Target, the IrrE N-terminal-like domain-containing protein from Cytophagales: MFSLFRSKSAAVDTALVDQLIAFVRGTGLEVREAPTPADTFLPGLLIEQGQLVVDRRRLRYPGDILHEAGHLAVVPAAERAGLGSNIAHYRTESEAQGDEIAAQLWSYAAILAIGLPATVVFHSEGYHGHSEWLTGSYASGVYPGLPLLVWMGLTTAESFPQMTRWLRA

Starting nanobody, numbered sequentially: EVQLVESGGGLVQTGDSLRLSCAASGSVSPLAAYAWFRQAPGKQRELVARVMWDGSTHYADFAKVRFTISRDTAKQTVYLQMSSLRPEDTAVYYCAVRLSINQYWGQGTQVTVSS

The two are predicted to dock like this:
Amino acid sequence: MFSLFRSKSAAVDTALVDQLIAFVRGTGLEVREAPTPADTFLPGLLIEQGQLVVDRRRLRYPGDILHEAGHLAVVPAAERAGLGSNIAHYRTESEAQGDEIAAQLWSYAAILAIGLPATVVFHSEGYHGHSEWLTGSYASGVYPGLPLLVWMGLTTAESFPQMTRWLRA
Amino acid sequence: EVQLVESGGGLVQTGDSLRLSCAASGSVSPLAAYAWFRQAPGKQRELVARVMWDGSTHYADFAKVRFTISRDTAKQTVYLQMSSLRPEDTAVYYCAVRLSINQYWGQGTQVTVSS
């Protein structure tokens, strides 16, 4: 059935995915390339035992790699190794709301550090859809979530978007 | 604690339409995302569609034309409008909510499409 494989394989930019995975590995997070279940919330992405699992065949939105990496990065290190995508009680609901805001800003800092357009992460069809208020705030130098990243020890108010650490201790 | 209750499943014929609903109890952050998954007999559970807090959507390839996901933030409810149903759409349909790494599942509602 060779013809079916050739006609379907154009969606995901291999070089972009390589670049994003390399960055995430450079932060100290573990990244495995392996098959993922069909029921991951983000196609082709899974958190398993504190590692990011990337399945290129299921991956739709490469920038979601950075958003998921951000969720791992903003969780305390002592808790990180036990994380999996399908366990509802890792974080309180209040903590999870803060984590979401922090991970969004973390992924913004990450895409800038890589030197790619922010639209790679903040696009209308990904896990975190394009939000005019959020991207407009970032573009104007207003960073919702910055006090959280500072409190976590990942940056300073003065240096951001330059990070001093990528992983929360 | 978030709890999810699906409704609207049932037995229908090929070509019929069906609307699934899922209501979340408890307080759900407006930043949360909602999704529908399905599991056919003997198959792995798979994503059908998701909708983000800003209304943006993603659909599995099989759902893009025939299914529409929507949400009502005030009611903390997500819907799946299914049209032109086929026997291969027979599955248990599950609602899910995700905020950060926290993810909650409903108990599922059966959809059966007869030929």

All structures and outcomes here are computed predictions, not laboratory measurements.

## Step 1: Ser100

Swapped into the starting design, serine 100 to lysine is predicted to impair binding. In CDR3, serine hydrogen-bonds to the target's His71 and Glu100 and rests against Ala96. Lysine, perhaps too long, only grazes this site. The start remains the parent sequence.

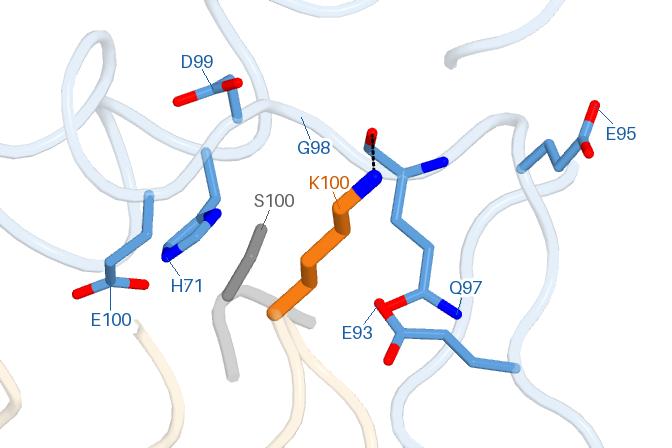
Serine 100 (gray) to lysine (orange), with target residues including His71 and Glu100 in blue. Dashes in these pictures mark polar contacts in a single prediction; some don't hold up in repeat predictions, and the text doesn't count them.

## Step 2: Asp54

The aspartate 54 to phenylalanine mutant looks like an improvement in the prediction. Aspartate lies against the target's Gly129 and His130, whereas phenylalanine reaches Gln104, Phe122 and Leu134 and forms a backbone hydrogen bond with Ser131. This partly hydrophobic patch probably suits a ring better than a charge. Phe54 joins the parent sequence.

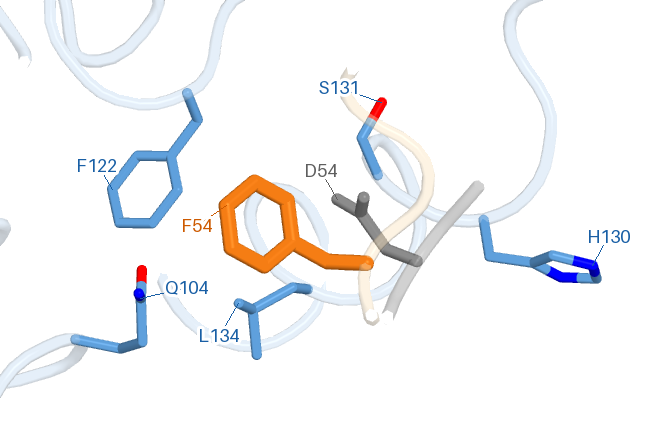
Aspartate 54 to phenylalanine, overlaid near target Gln104, Phe122 and Leu134.

## Step 3: Arg98 and Tyr104

Arginine 98 to tyrosine with tyrosine 104 to tryptophan is expected to be a large setback. Arg98 contacts the target's Phe41 and forms a salt bridge with Glu68, which tyrosine cannot replace; Tyr104 only brushes target His89. The mutant cannot be placed reliably, and neither mutation is isolated or kept.

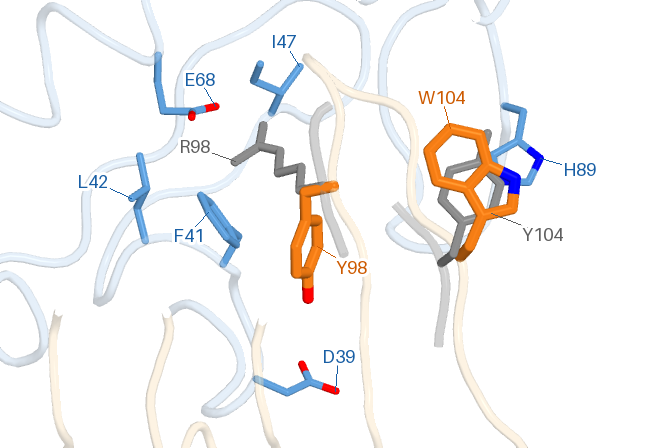
Arginine 98 to tyrosine and tyrosine 104 to tryptophan, with target Phe41, Glu68 and His89.

## Step 4: Arg50

With arginine 50 changed to phenylalanine, the nanobody is predicted to bind less readily. The ring keeps contact with the target's Phe41 and Leu42 and adds Tyr127, but loses the salt bridge to Asp64. Packing alone seems a poor substitute for arginine's polar tip, and Arg50 stays.

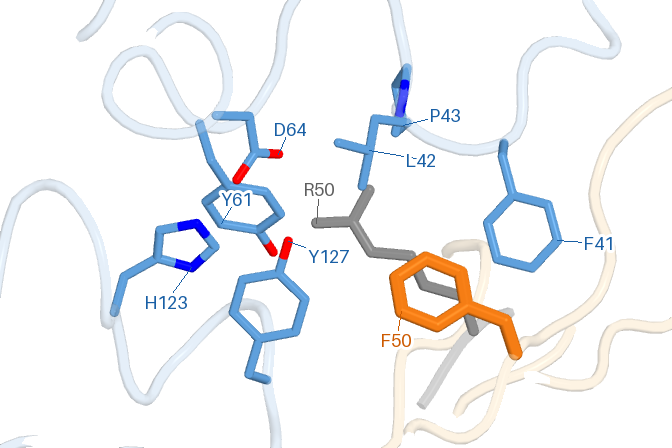
Arginine 50 to phenylalanine, with target Phe41, Asp64 and Tyr127.

## Step 5: Ala35 and Ser100

Introduced together, alanine 35 to methionine and serine 100 to arginine sharply impair predicted binding. The small originals sit against target Phe41 and His71, respectively. Crowding is plausible, but no dependable structure emerges to show it or divide the blame. Both mutations are dropped.

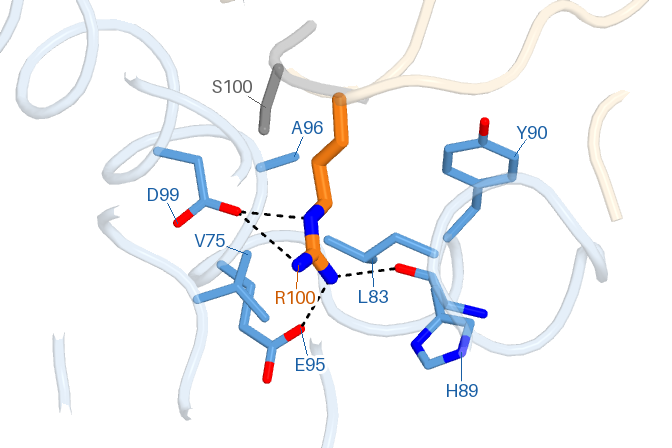
Serine 100 to arginine, with target Tyr90, Ala96 and Asp99.

## Step 6: His58

As modelled, the histidine 58 to tyrosine mutant looks like a gain. Both rings lie against the target's Pro43, Arg60 and Tyr61; tyrosine gives up the hydrogen bond to Tyr61 but reaches Glu125. Binder Leu47 gains a backbone hydrogen bond with target Ala38, while binder Arg50 loses its salt bridge, which therefore seems dispensable. Tyr58 is carried forward.

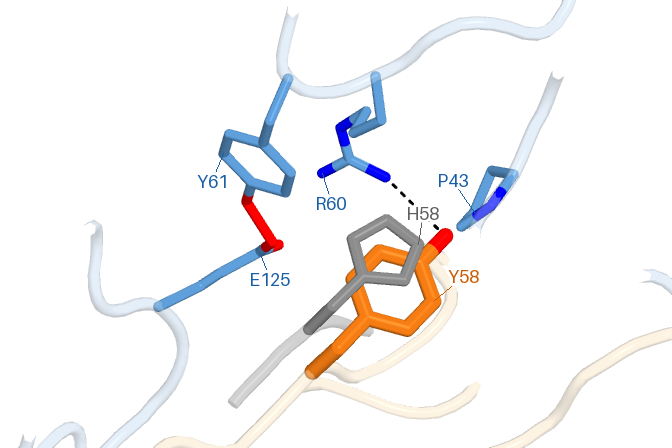
Histidine 58 to tyrosine, with target Pro43, Arg60, Tyr61 and Glu125.

## Step 7: Arg50 and Tyr104

Arginine 50 to glutamate with tyrosine 104 to histidine is computed to be a major setback. Glutamate cannot donate arginine's hydrogen bond to the target's Phe41 backbone and loses touch with Leu42. Histidine trades packing against target Ala88 and His89 for a hydrogen bond to Glu93. The nanobody shifts, and neither mutation is kept.

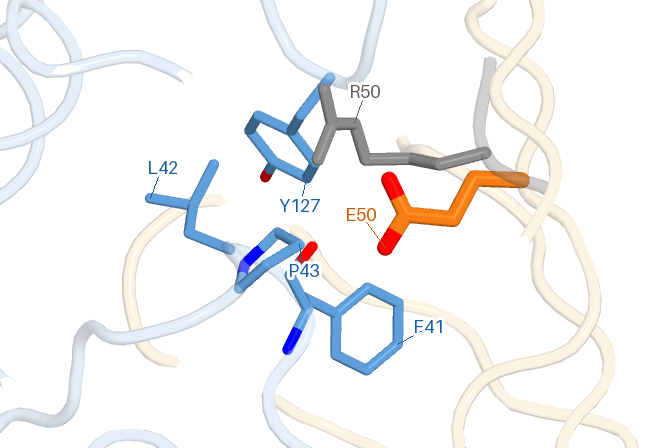
Arginine 50 to glutamate, with target Phe41 and Leu42.

## Step 8: Arg50 and Phe54

Carrying arginine 50 to phenylalanine and phenylalanine 54 to leucine, the nanobody is expected to bind less readily. Position 50 again loses its bond to target Phe41. Leucine contacts target His130 in place of Gln104, Ser131, Trp133 and Leu134. Since Phe50 was already unfavorable alone, leucine's share is uncertain. The parent sequence stands.

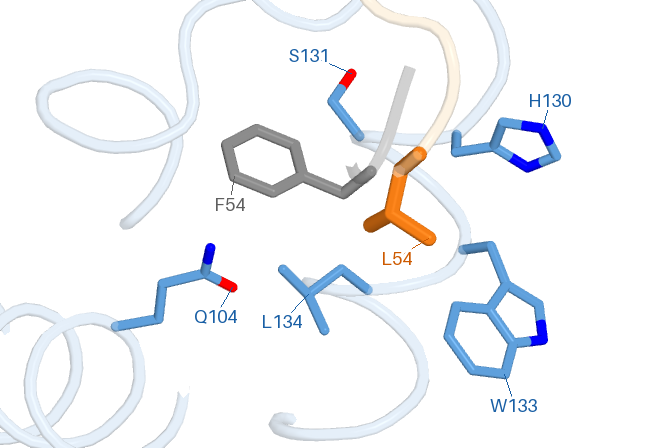
Phenylalanine 54 to leucine, with target His130, Trp133 and Leu134.

## Step 9: Pro30

Swapped into the parent sequence, proline 30 to serine leaves predicted binding about the same. Proline only skims target Gln97 and serine makes no lasting contact, so little seems to depend on this CDR1 position. Proline stays.

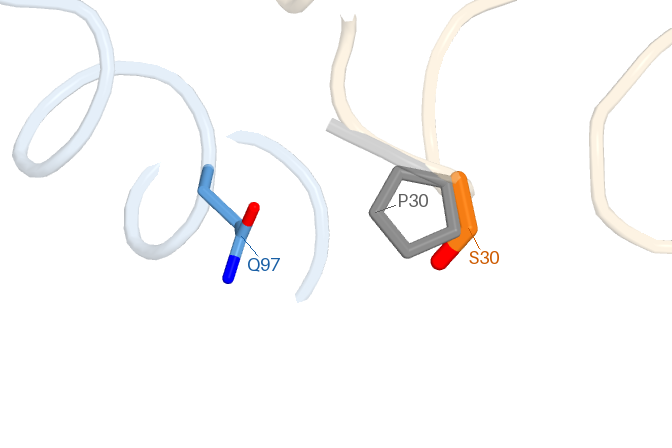
Proline 30 to serine, with target Gln97.

## Step 10: Tyr104

On its own, tyrosine 104 to histidine looks like a wash in the prediction and is not adopted. Packing against target Ala88 and His89 gives way to glancing contact with His89 and Glu93. That tolerance points to binder Glu50 as the main problem in step 7.

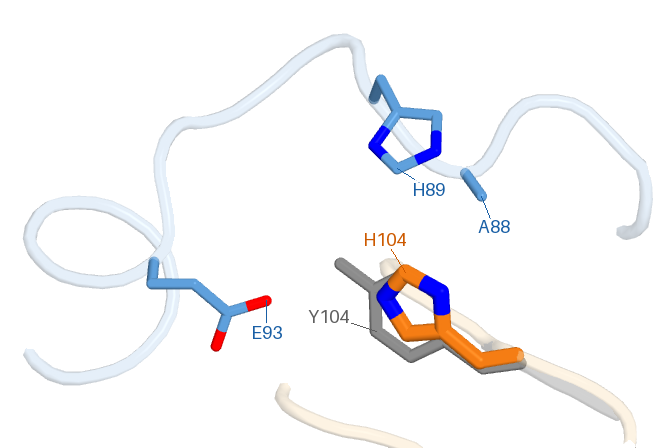
Tyrosine 104 to histidine, with target Ala88, His89 and Glu93.

## Step 11: Gly55 and Ala96

Glycine 55 to glutamine with alanine 96 to serine is a predicted improvement. Glycine hardly meets the target, whereas glutamine hydrogen-bonds to its Gln104 and Val121 backbone and leans on His123. Position 96 only brushes target Phe41 either way. The contacts suggest glutamine matters more, but neither mutation is tested alone. Both enter the parent sequence.

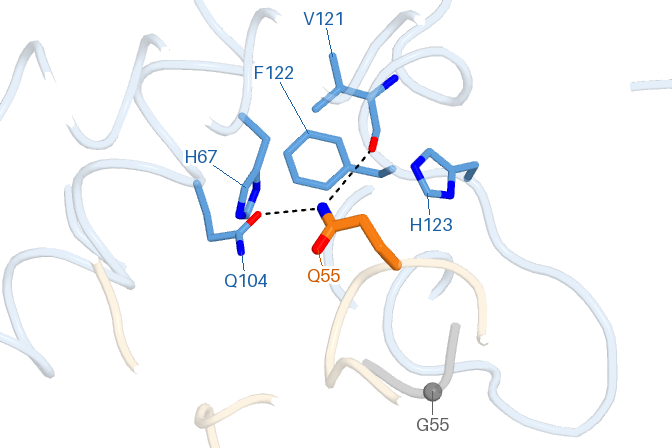
Glycine 55 to glutamine, overlaid near target Gln104, Val121 and His123.

## Step 12: Ala35

With alanine 35 changed to proline, the modelled nanobody binds less readily. Proline still touches target Phe41, but nearby binder Phe37 loses contact with target Thr40 and Phe41. Proline's constrained backbone may distort the strand they share. Alanine stays.

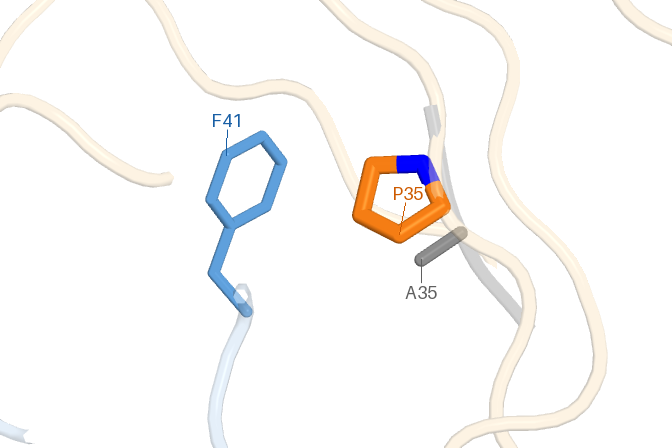
Alanine 35 to proline, with target Phe41.

## Step 13: Tyr58

Placed in the parent sequence, tyrosine 58 to aspartate weakens predicted binding. Aspartate gains a salt bridge to target Arg60 but leaves Pro43, and binder Leu47 loses its backbone bond to target Ala38. The ring's packing appears worth more than the charge pair, and Tyr58 remains.

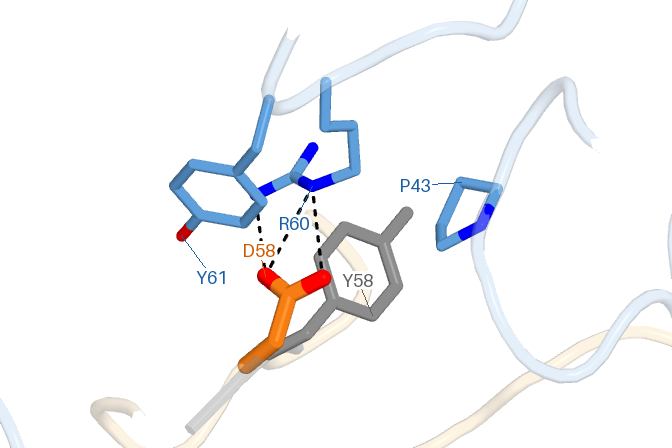
Tyrosine 58 to aspartate, with target Pro43, Arg60 and Tyr61.

## Step 14: Phe54

The phenylalanine 54 to asparagine mutant looks like a step backward as computed. Asparagine retains target His130 but loses Gln104, Trp133 and Leu134. Aspartate and leucine settled in much the same place, suggesting that reaching this patch takes a large ring. Phe54 is retained.

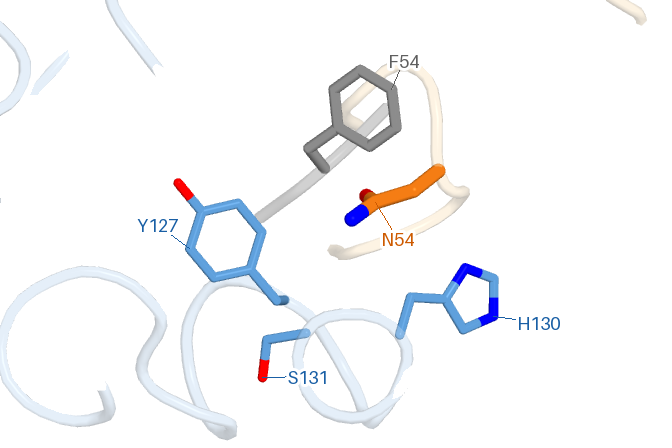
Phenylalanine 54 to asparagine, overlaid near target Tyr127, His130 and Ser131.

## Step 15: Ala33

Alanine 33 to leucine is expected to be a setback and is not kept. Both residues contact target Phe41, but with leucine, binder Met52, Gln55 and Ser56 lose contacts with target Leu42, Gln104 and Tyr61, respectively. The added bulk may nudge CDR2 out of place.

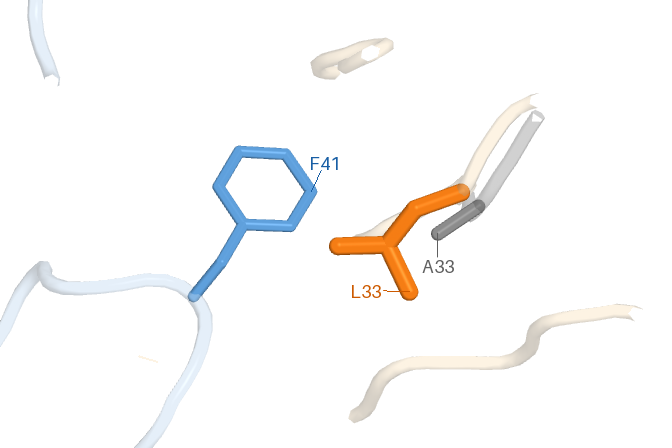
Alanine 33 to leucine, with target Phe41.

## What the predictions favor

The best design comes from step 11 and carries Phe54, Gln55, Tyr58 and Ser96. It is predicted to be far better than the start, with a confidently modelled interface.

Its sequence: EVQLVESGGGLVQTGDSLRLSCAASGSVSPLAAYAWFRQAPGKQRELVARVMWFQSTYYADFAKVRFTISRDTAKQTVYLQMSSLRPEDTAVYYCSVRLSINQYWGQGTQVTVSS

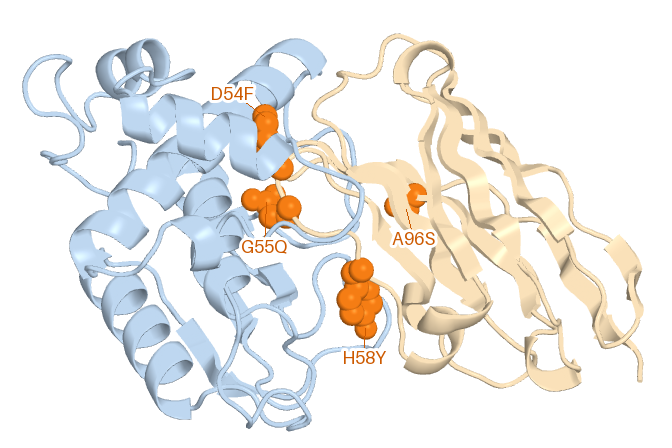
The final complex, with the target pale blue, the binder pale orange and mutated side chains as orange spheres.

The predictions favor a binder that surrounds the target's Phe41 with Ala33, Ala35, Phe37, Arg50 and Arg98, the last also pairing with target Glu68. In CDR2 they favor phenylalanine at 54 against target Trp133 and Leu134, tyrosine at 58 against target Pro43 and Arg60, and probably a hydrogen-bonding glutamine at 55, seen only alongside Ser96. In CDR3, a small polar serine at 100 suits target His71. Binder positions 30 and 104 tolerate serine and histidine, respectively.

On the binder, the predictions argue against bulk at 33, proline at 35, phenylalanine or glutamate at 50, small polar residues at 54, aspartate at 58 and long positive side chains at 100, despite the acidic target residues nearby.